Designing a minibinder against Sm protein F

The target is Sm protein F, a subunit of the Sm ring in eukaryotic spliceosomes.

Target sequence: MSSFEPVNPKPFLQNLIGKTINAKLKWGTEYKGTLQSVDGYMNIHLIQAVEYVDGTYAGTLGEILIRCNNILYIRESEEGDDDAEAQEEE

Starting binder, 92 residues: GPLEIEIQVPKKSDKGVVEVAKEVKEELSKELIKLGNKLKIDIEENVVLIVIIKKDTVSLRLIFSDEVSKEDVKIIAEKLREYAEILDKRLN

Backbone model:
């Protein structure tokens, strides 16, 4: 936030739409969910989102909106690659 | 874990909810930054705003780092309540 830049649509984020991602905040809170969209204000829209605090499951949130300026990094989840229906079979 | 404050707002329908939620979230975010400047708090480093959309509600949640004093949490929470009322009017 301290460095103001115009909105930089990120091809990286666009390529993640539809995938399960982890978004890590600067001070420990992490959200894992399926990236539904990214808007012009850099809000990411997650569905089936869960929250982790210091690595510990903190709750299921469902559908959430988070602004990217608080996010340290975003990565594609390993769990999302094999998770949806395969984990349900266990 | 971190201190959290959440206000749930009922909604009558799903029409336009995501758009309204984005608008209110952006407006509240700007107001929180202004309030933080008065309180000498770096809002972007110490306060997270999340909007949670469920079947019958939209919630505004603030999460605070340990650096934010209890007194400042109360002041910031009043701004959250103000915007929950705005959200309610725009949803309903």
């Amino acid at each position: 936030m301290s460095s103001f830049e115009p909105v930089n649509p990120k091809p990286f984020l666009q390529n993640l739409i539809g995938k399960t991602i982890n978004a890590k905040l600067k001070w420990g809170t992490e959200y894992k969910g399926t990236l539904q969209s990214v808007d012009g204000y850099m809000n990411i829209h997650l569905i089936q989102a869960v929250e982790y605090v210091d690595g510990t499951y903190a709750g299921t949130l469902g559908e959430i909106l988070i602004r990217c300026n608080n996010i340290l990094y975003i990565r594609e989840s390993e769990e999302g690659d094999d998770d949806a229906e395969a984990q349900e079979e266990e | 874990g971190p201190l959290e404050i959440e206000i749930q707002v009922p909604k009558k329908s799903d029409k336009g909810v995501v758009e309204v939620a984005k608008e209110v979230k952006e407006e509240l975010s700007k107001e929180l930054i202004k309030l933080g400047n008065k309180l000498k708090i770096d809002i972007e480093e110490n306060v997270v705003l999340i909007v949670i959309i469920k079947k019958d509600t939209v919630s505004l949640r603030l999460i605070f780092s340990d650096e934010v004093s209890k007194e400042d949490v109360k002041i910031i929470a009043e701004k959250l309540r103000e915007y929950a009322e705005i959200l309610d009017k725009r949803l309903n």

All structures and binding effects described here come from computation, not measurement.

The starting design lays its second strand along a target strand, with binder Val51 and Ile53 making backbone hydrogen bonds to target Leu65 and Glu63. Binder Ile50 and Ile52 cover a hydrophobic patch formed by target Tyr31, Leu61, Ile64 and Ile66. The binder's first helix rests against target Leu65, while binder Val48, Ile63 and Ser65 gather around target Trp27. Each mutant is built from, and compared with, the best design so far, called the baseline.

1. V18E and K22L on the binder send predicted binding far below the baseline. In the first helix, Val18 rests on target His45 and Lys22 on target Leu65. The mutant has no reliable placement on the target. A carboxylate may be costly where a small hydrophobic group used to pack, but the two replacements cannot be judged separately.

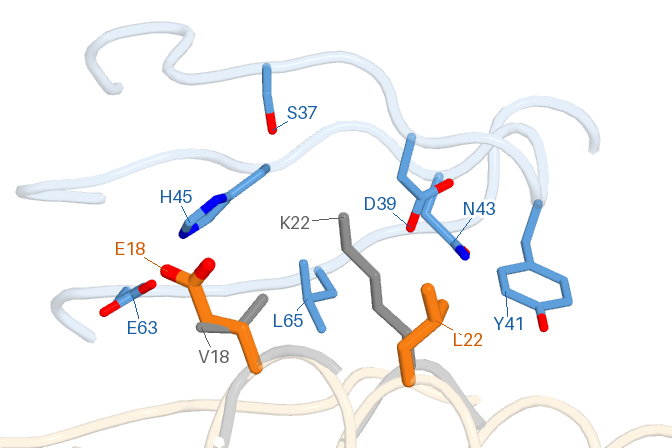
V18E and K22L near target His45 and Leu65, with old side chains in gray, new ones in orange and target residues in blue. In every panel, a dashed line is a polar contact in that particular model; the discussion ignores those that don't recur across predictions.

2. The binder carrying N46Y and F64M is predicted to underperform the baseline by a wide margin. Its loop residue Asn46 and third-strand Phe64 only graze target Trp27, so their contacts do not explain why the mutant lacks a well-defined binding position.

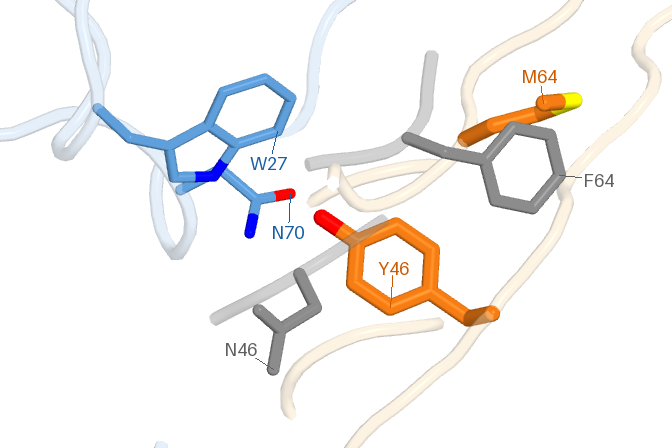
N46Y and F64M, laid onto the earlier design's pose, near target Trp27 and Asn70.

3. The V51W, K54V mutant shows greatly reduced binding in the prediction. Binder Val51 packs against target Leu65 where the backbones pair, and binder Lys54 brushes target Thr60 and Leu61. No dependable complex emerges. Tryptophan may be too bulky for the strand junction, though either replacement could be responsible.

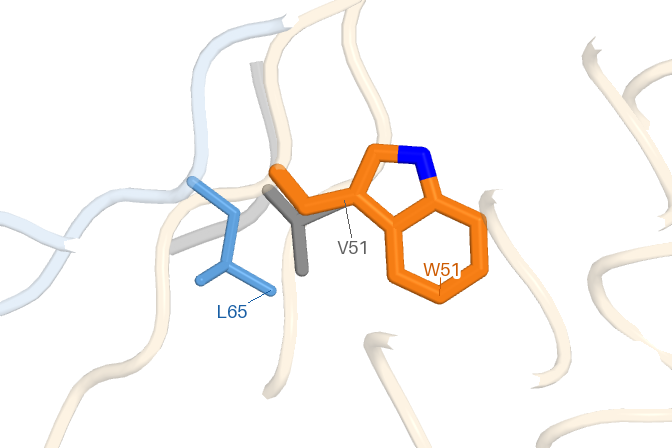
V51W beside target Leu65.

4. As for E44N, N46V and I53K, the binder is expected to bind far worse. In the baseline, its Glu44 hydrogen-bonds to target Asn69 and Asn70, its Asn46 skims target Trp27, and its Ile53 pairs with target Glu63. Lysine might seem a natural partner for that glutamate, but the mutant's placement is too uncertain to show a salt bridge.

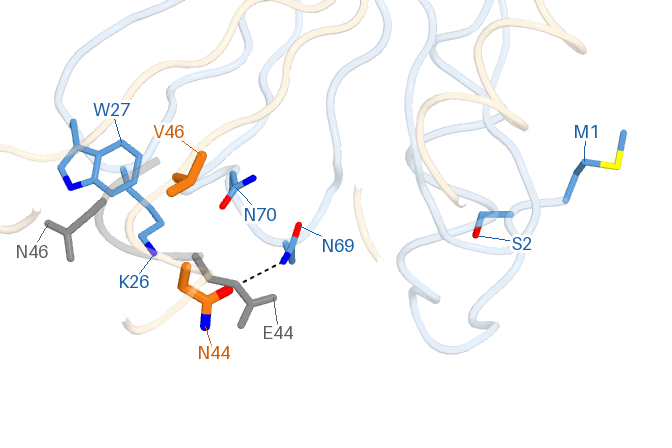
E44N and N46V near target Trp27, Asn69 and Asn70.

5. Predicted affinity after K54I stands far below that of the baseline. Binder Lys54, on the second strand, makes only glancing contact with target Thr60 and Leu61, yet replacing it alone leaves no convincing complex. The contacts do not explain this. The result does suggest that K54V may have contributed to the loss in mutant 3.

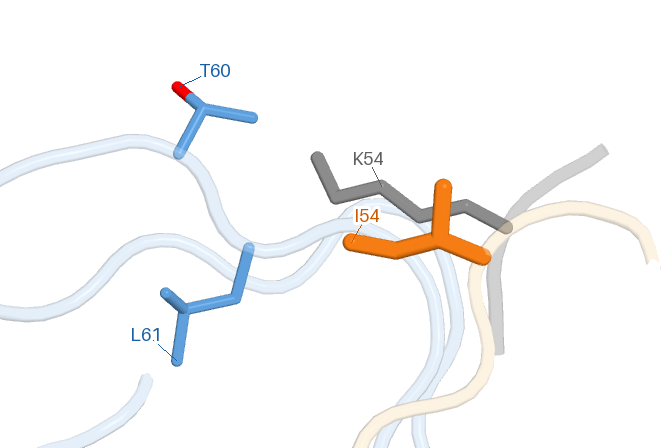
K54I beside target Thr60 and Leu61.

6. I63E on the binder leaves computed binding about level with the baseline. On the third strand, glutamate still packs against target Trp27 and adds hydrogen bonds to target Thr29 and Tyr31. However, it lies near target Glu51, and binder Lys25 now sits near target Arg67. Repulsion between these like charges may offset the new bonds. The replacement is not kept.

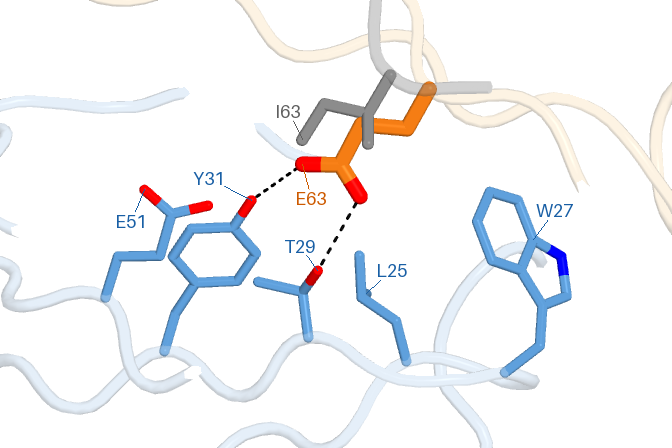
I63E among target Trp27, Thr29, Tyr31 and Glu51.

7. With E44T, E45Y and I52M, the binder underperforms the baseline in modelled binding. Its Thr44 leans on target Asn69 without the hydrogen bonds glutamate made. Its Tyr45 trades a salt bridge to target Lys26 for packing and a backbone hydrogen bond to target Trp27. Its Met52 keeps target Ile64 but loses target Leu61. Both weaker polar anchoring and thinner hydrophobic coverage could contribute.

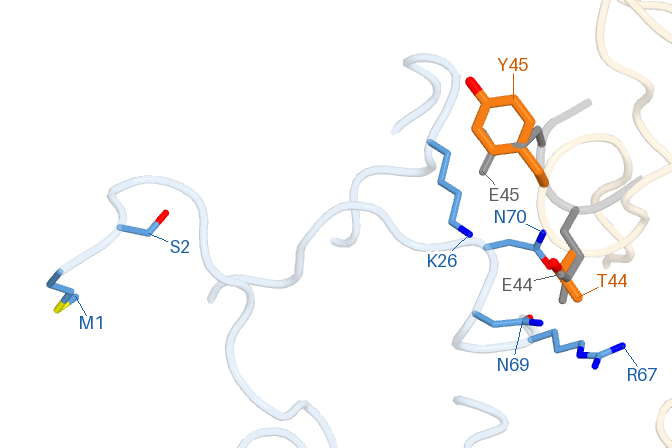
E44T and E45Y near target Lys26, Asn69 and Asn70.

8. The V47L, I52Y, F64M mutant shows sharply reduced predicted binding. Binder Val47 and Phe64 hardly reach the target, whereas binder Ile52 sits against target Leu61 and Ile64. A tyrosine ring may fit that aliphatic surface poorly, but with no trustworthy complex, and F64M shared with mutant 2, the cause stays open.

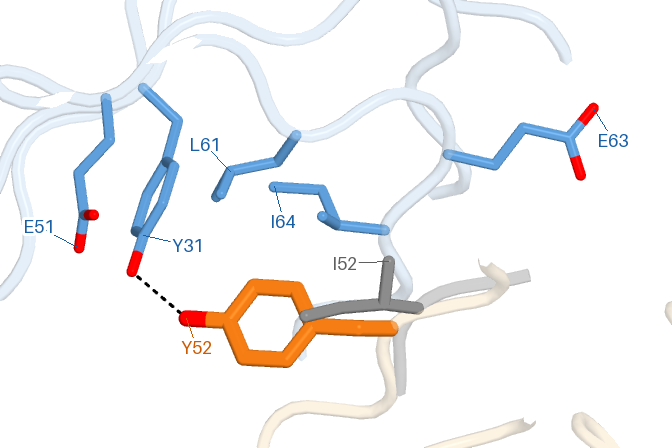
I52Y near target Leu61 and Ile64.

9. With K22I and I52V, the binder ends up binding much worse in the prediction. Its Lys22 normally lies on target Leu65, and its Ile52 spans target Leu61 and Ile64. Valine is one carbon smaller and may underfill that patch, while branched isoleucine may not mimic a flexible lysine. The mutant cannot be placed well enough to tell.

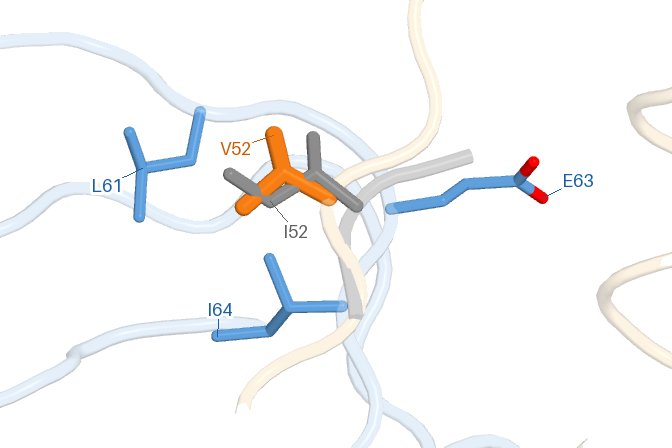
I52V near target Leu61, Glu63 and Ile64.

10. Computed affinity after K22N, E26W and I53H stands below that of the baseline. Binder Asn22 loses target Leu65 and only grazes target Asp39. Binder Trp26 makes no lasting contact, whereas glutamate packed against target Tyr41 and formed a salt bridge with target Arg67. Binder His53 keeps the backbone bond to target Glu63 but not the packing. Binder Glu44 gains a salt bridge to target Arg67, apparently too little to compensate.

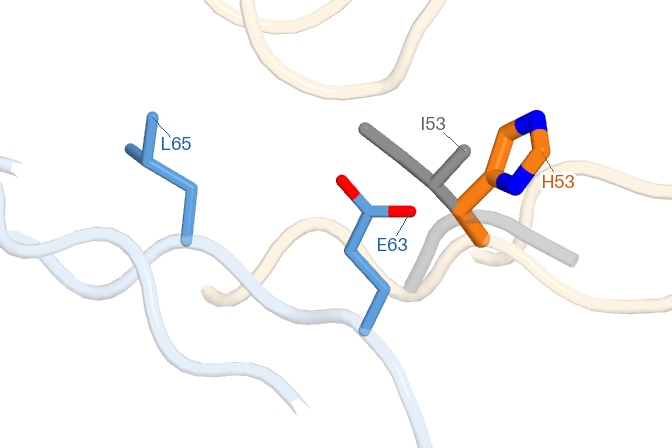
I53H beside target Glu63 and Leu65.

11. I53R, K54L and S65Y on the binder bring predicted binding steeply down. They alter the second strand where it meets target Glu63 and Leu61, and enlarge a loop residue that touches target Trp27. No clear binding position remains. Losing binder Lys54 is a plausible cause, given mutant 5, but it is not isolated here.

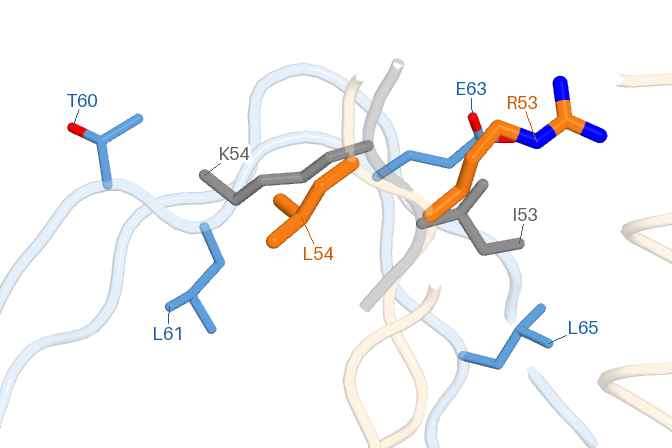
I53R and K54L, laid onto the earlier design's pose, near target Thr60, Leu61 and Glu63.

12. Carrying K22R, V51S and I52R, the binder is expected to fall far short of the baseline. Its Lys22 and Val51 both contact target Leu65, and its Ile52 covers target Leu61 and Ile64. The new contacts are uncertain, but a small hydroxyl and a charged guanidinium group probably suit this greasy surface poorly. The starting design is still the baseline.

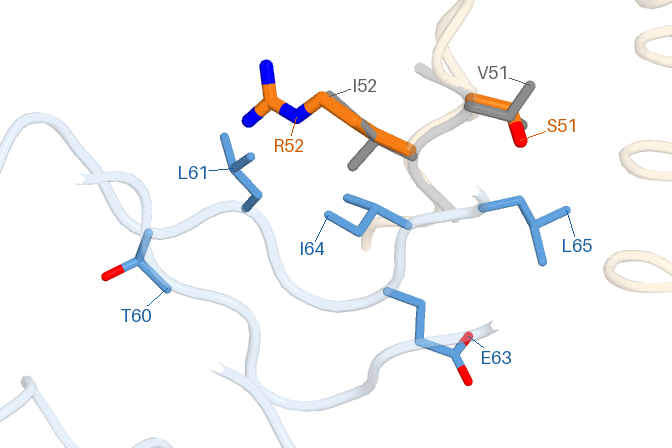
V51S and I52R near target Leu61, Ile64 and Leu65.

13. The E45D, V48T, S65N mutant shows improved predicted binding. Binder Val48 packed against target Leu25, Trp27 and Asn70. Threonine has a similar shape but carries a hydroxyl, so it can stay on Trp27 while hydrogen-bonding to Asn70. The shorter binder Asp45 gives up the salt bridge to target Lys26, and binder Asn65 keeps serine's contact with target Trp27. The backbones of binder Glu44 and Val47 gain bonds to target Asn69 and Asn70, respectively, though Glu44 loses its earlier bond to Asn69. A better polar match to this target loop may explain the gain. All three replacements enter the baseline together.

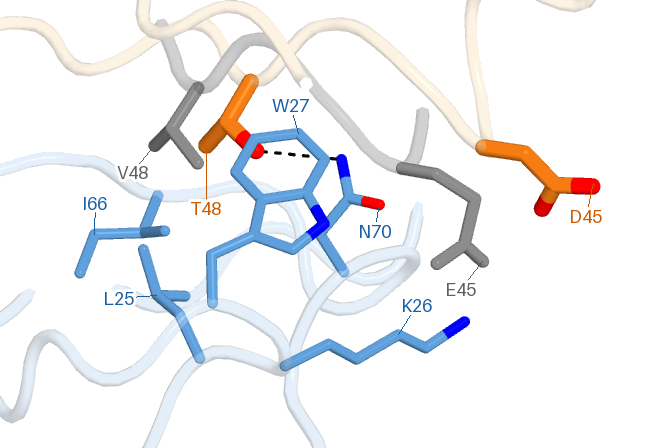
V48T and E45D near target Lys26, Trp27 and Asn70.

14. As for I53L, the binder ends up with weaker modelled binding. Leucine keeps both the backbone bond and the packing with target Glu63, so the contacts offer no explanation. One possibility is that isoleucine, which branches next to the backbone, better supports an extended strand.

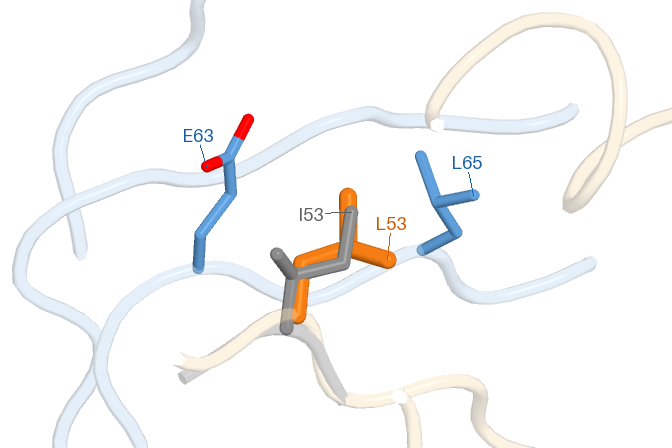
I53L beside target Glu63 and Leu65.

15. Expected affinity after N46I is below that of the baseline. Binder Asn46 lightly touches target Trp27, whereas isoleucine has no stable contact, and binder Ile63 also loses its packing against that tryptophan. Asparagine may help shape the loop so that other side chains can reach the target.

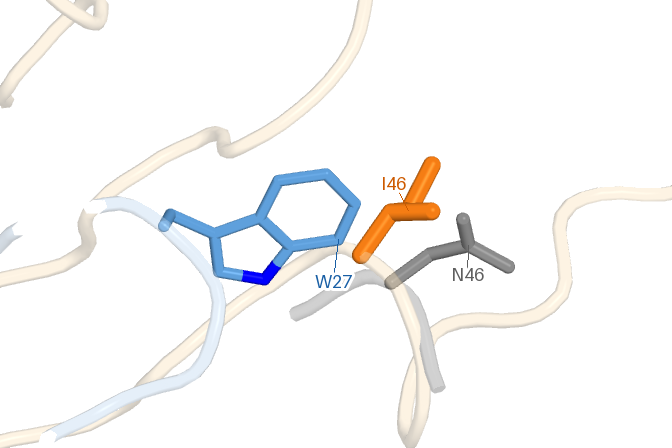
N46I near target Trp27.

16. I50M, V51W and K54F on the binder put computed binding far below the baseline. Its Ile50 nestles among target Tyr31, Ile64 and Ile66, its Val51 meets target Leu65, and its Lys54 now rests on target Leu61. The mutant has no reliable docked position. Disrupted strand packing is plausible, and mutant 3 likewise combines V51W with the loss of Lys54.

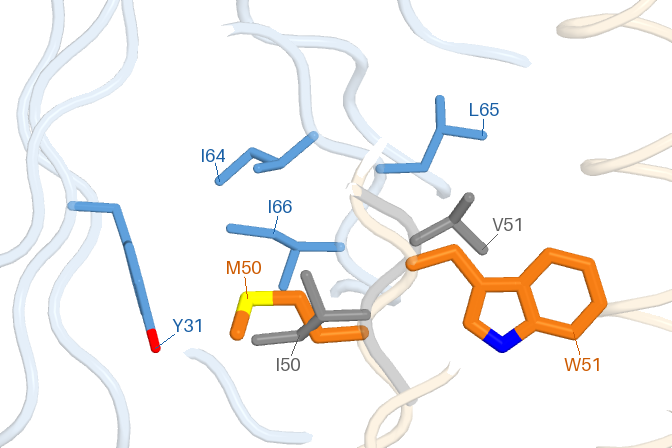
I50M and V51W near target Tyr31, Ile64, Leu65 and Ile66.

17. The binder carrying I63L is predicted to outperform the baseline. Both side chains pack against target Trp27, so the gain comes without a new partner. Leucine branches farther from the backbone and may fit the indole ring better, without the charge that glutamate brings in mutant 6. I63L joins the baseline.

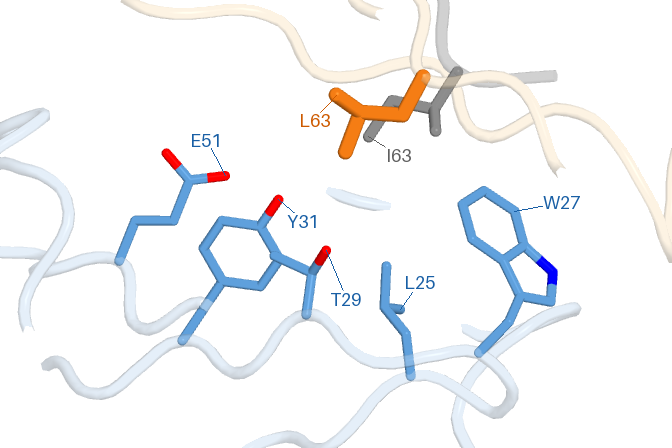
I63L among target Leu25, Trp27 and Tyr31.

18. The K25F, D42P mutant shows stronger binding in the prediction. In the first helix, binder Lys25 hydrogen-bonded to target Asn43 and packed against target Leu65 and Ile66. Phenylalanine packs against all of these and target Arg67 too. Binder Lys22 gains contacts with target Ser37 and His45, while binder Val18 leaves His45, and binder Glu26 leaves target Tyr41 and nears the like-charged target Asp39. The broad ring may cover this surface better. Binder Pro42, like the aspartate before it, has no steady contact, but could help by stiffening its loop. Both replacements are kept.

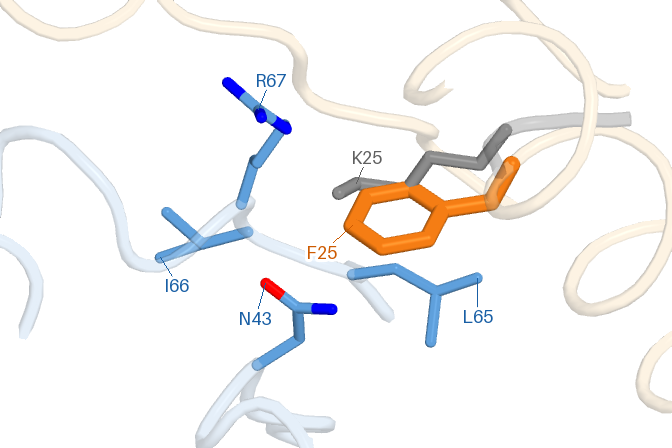
K25F against target Asn43, Leu65, Ile66 and Arg67.

The best design is mutant 18, which carries K25F, D42P, E45D, V48T, I63L and S65N and is predicted to bind far better than the start.

Final sequence: GPLEIEIQVPKKSDKGVVEVAKEVFEELSKELIKLGNKLKIPIEDNVTLIVIIKKDTVSLRLLFNDEVSKEDVKIIAEKLREYAEILDKRLN

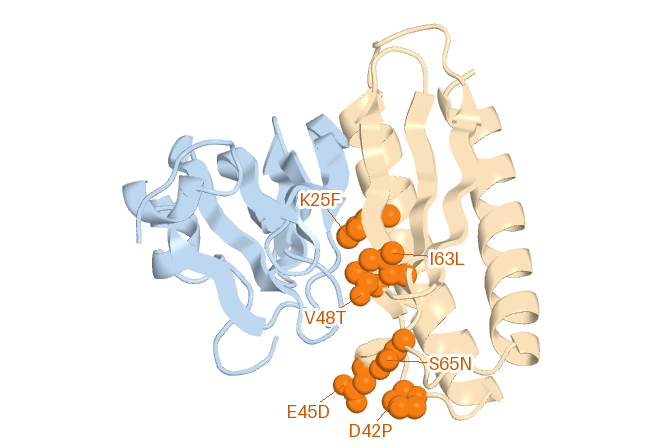
The whole final complex, with the target in pale blue, the binder in pale orange and side chains that differ from the start as orange spheres.

The predictions favor a binder that extends the target's sheet, with binder Leu49, Val51 and Ile53 pairing with the backbones of target Arg67, Leu65 and Glu63. Branched aliphatic side chains suit binder positions 50 to 53, with Ile50 and Ile52 covering the hydrophobic patch and isoleucine preferred to leucine at 53. Leucine is favored at binder position 63, against target Trp27. Phenylalanine at binder position 25, over target Leu65 and Ile66, and threonine at 48, bonding to target Asn70, are also favored, although each is tested only alongside other replacements. Binder Glu44 and Arg61 supply opposite charges for target Arg67 and Glu51.

The predictions disfavor hydrophobic replacements of binder Asn46 and Lys54, however modest their contacts look. They also caution, on the weaker evidence of combined replacements, against aromatic, polar or charged side chains at binder positions 51 to 53.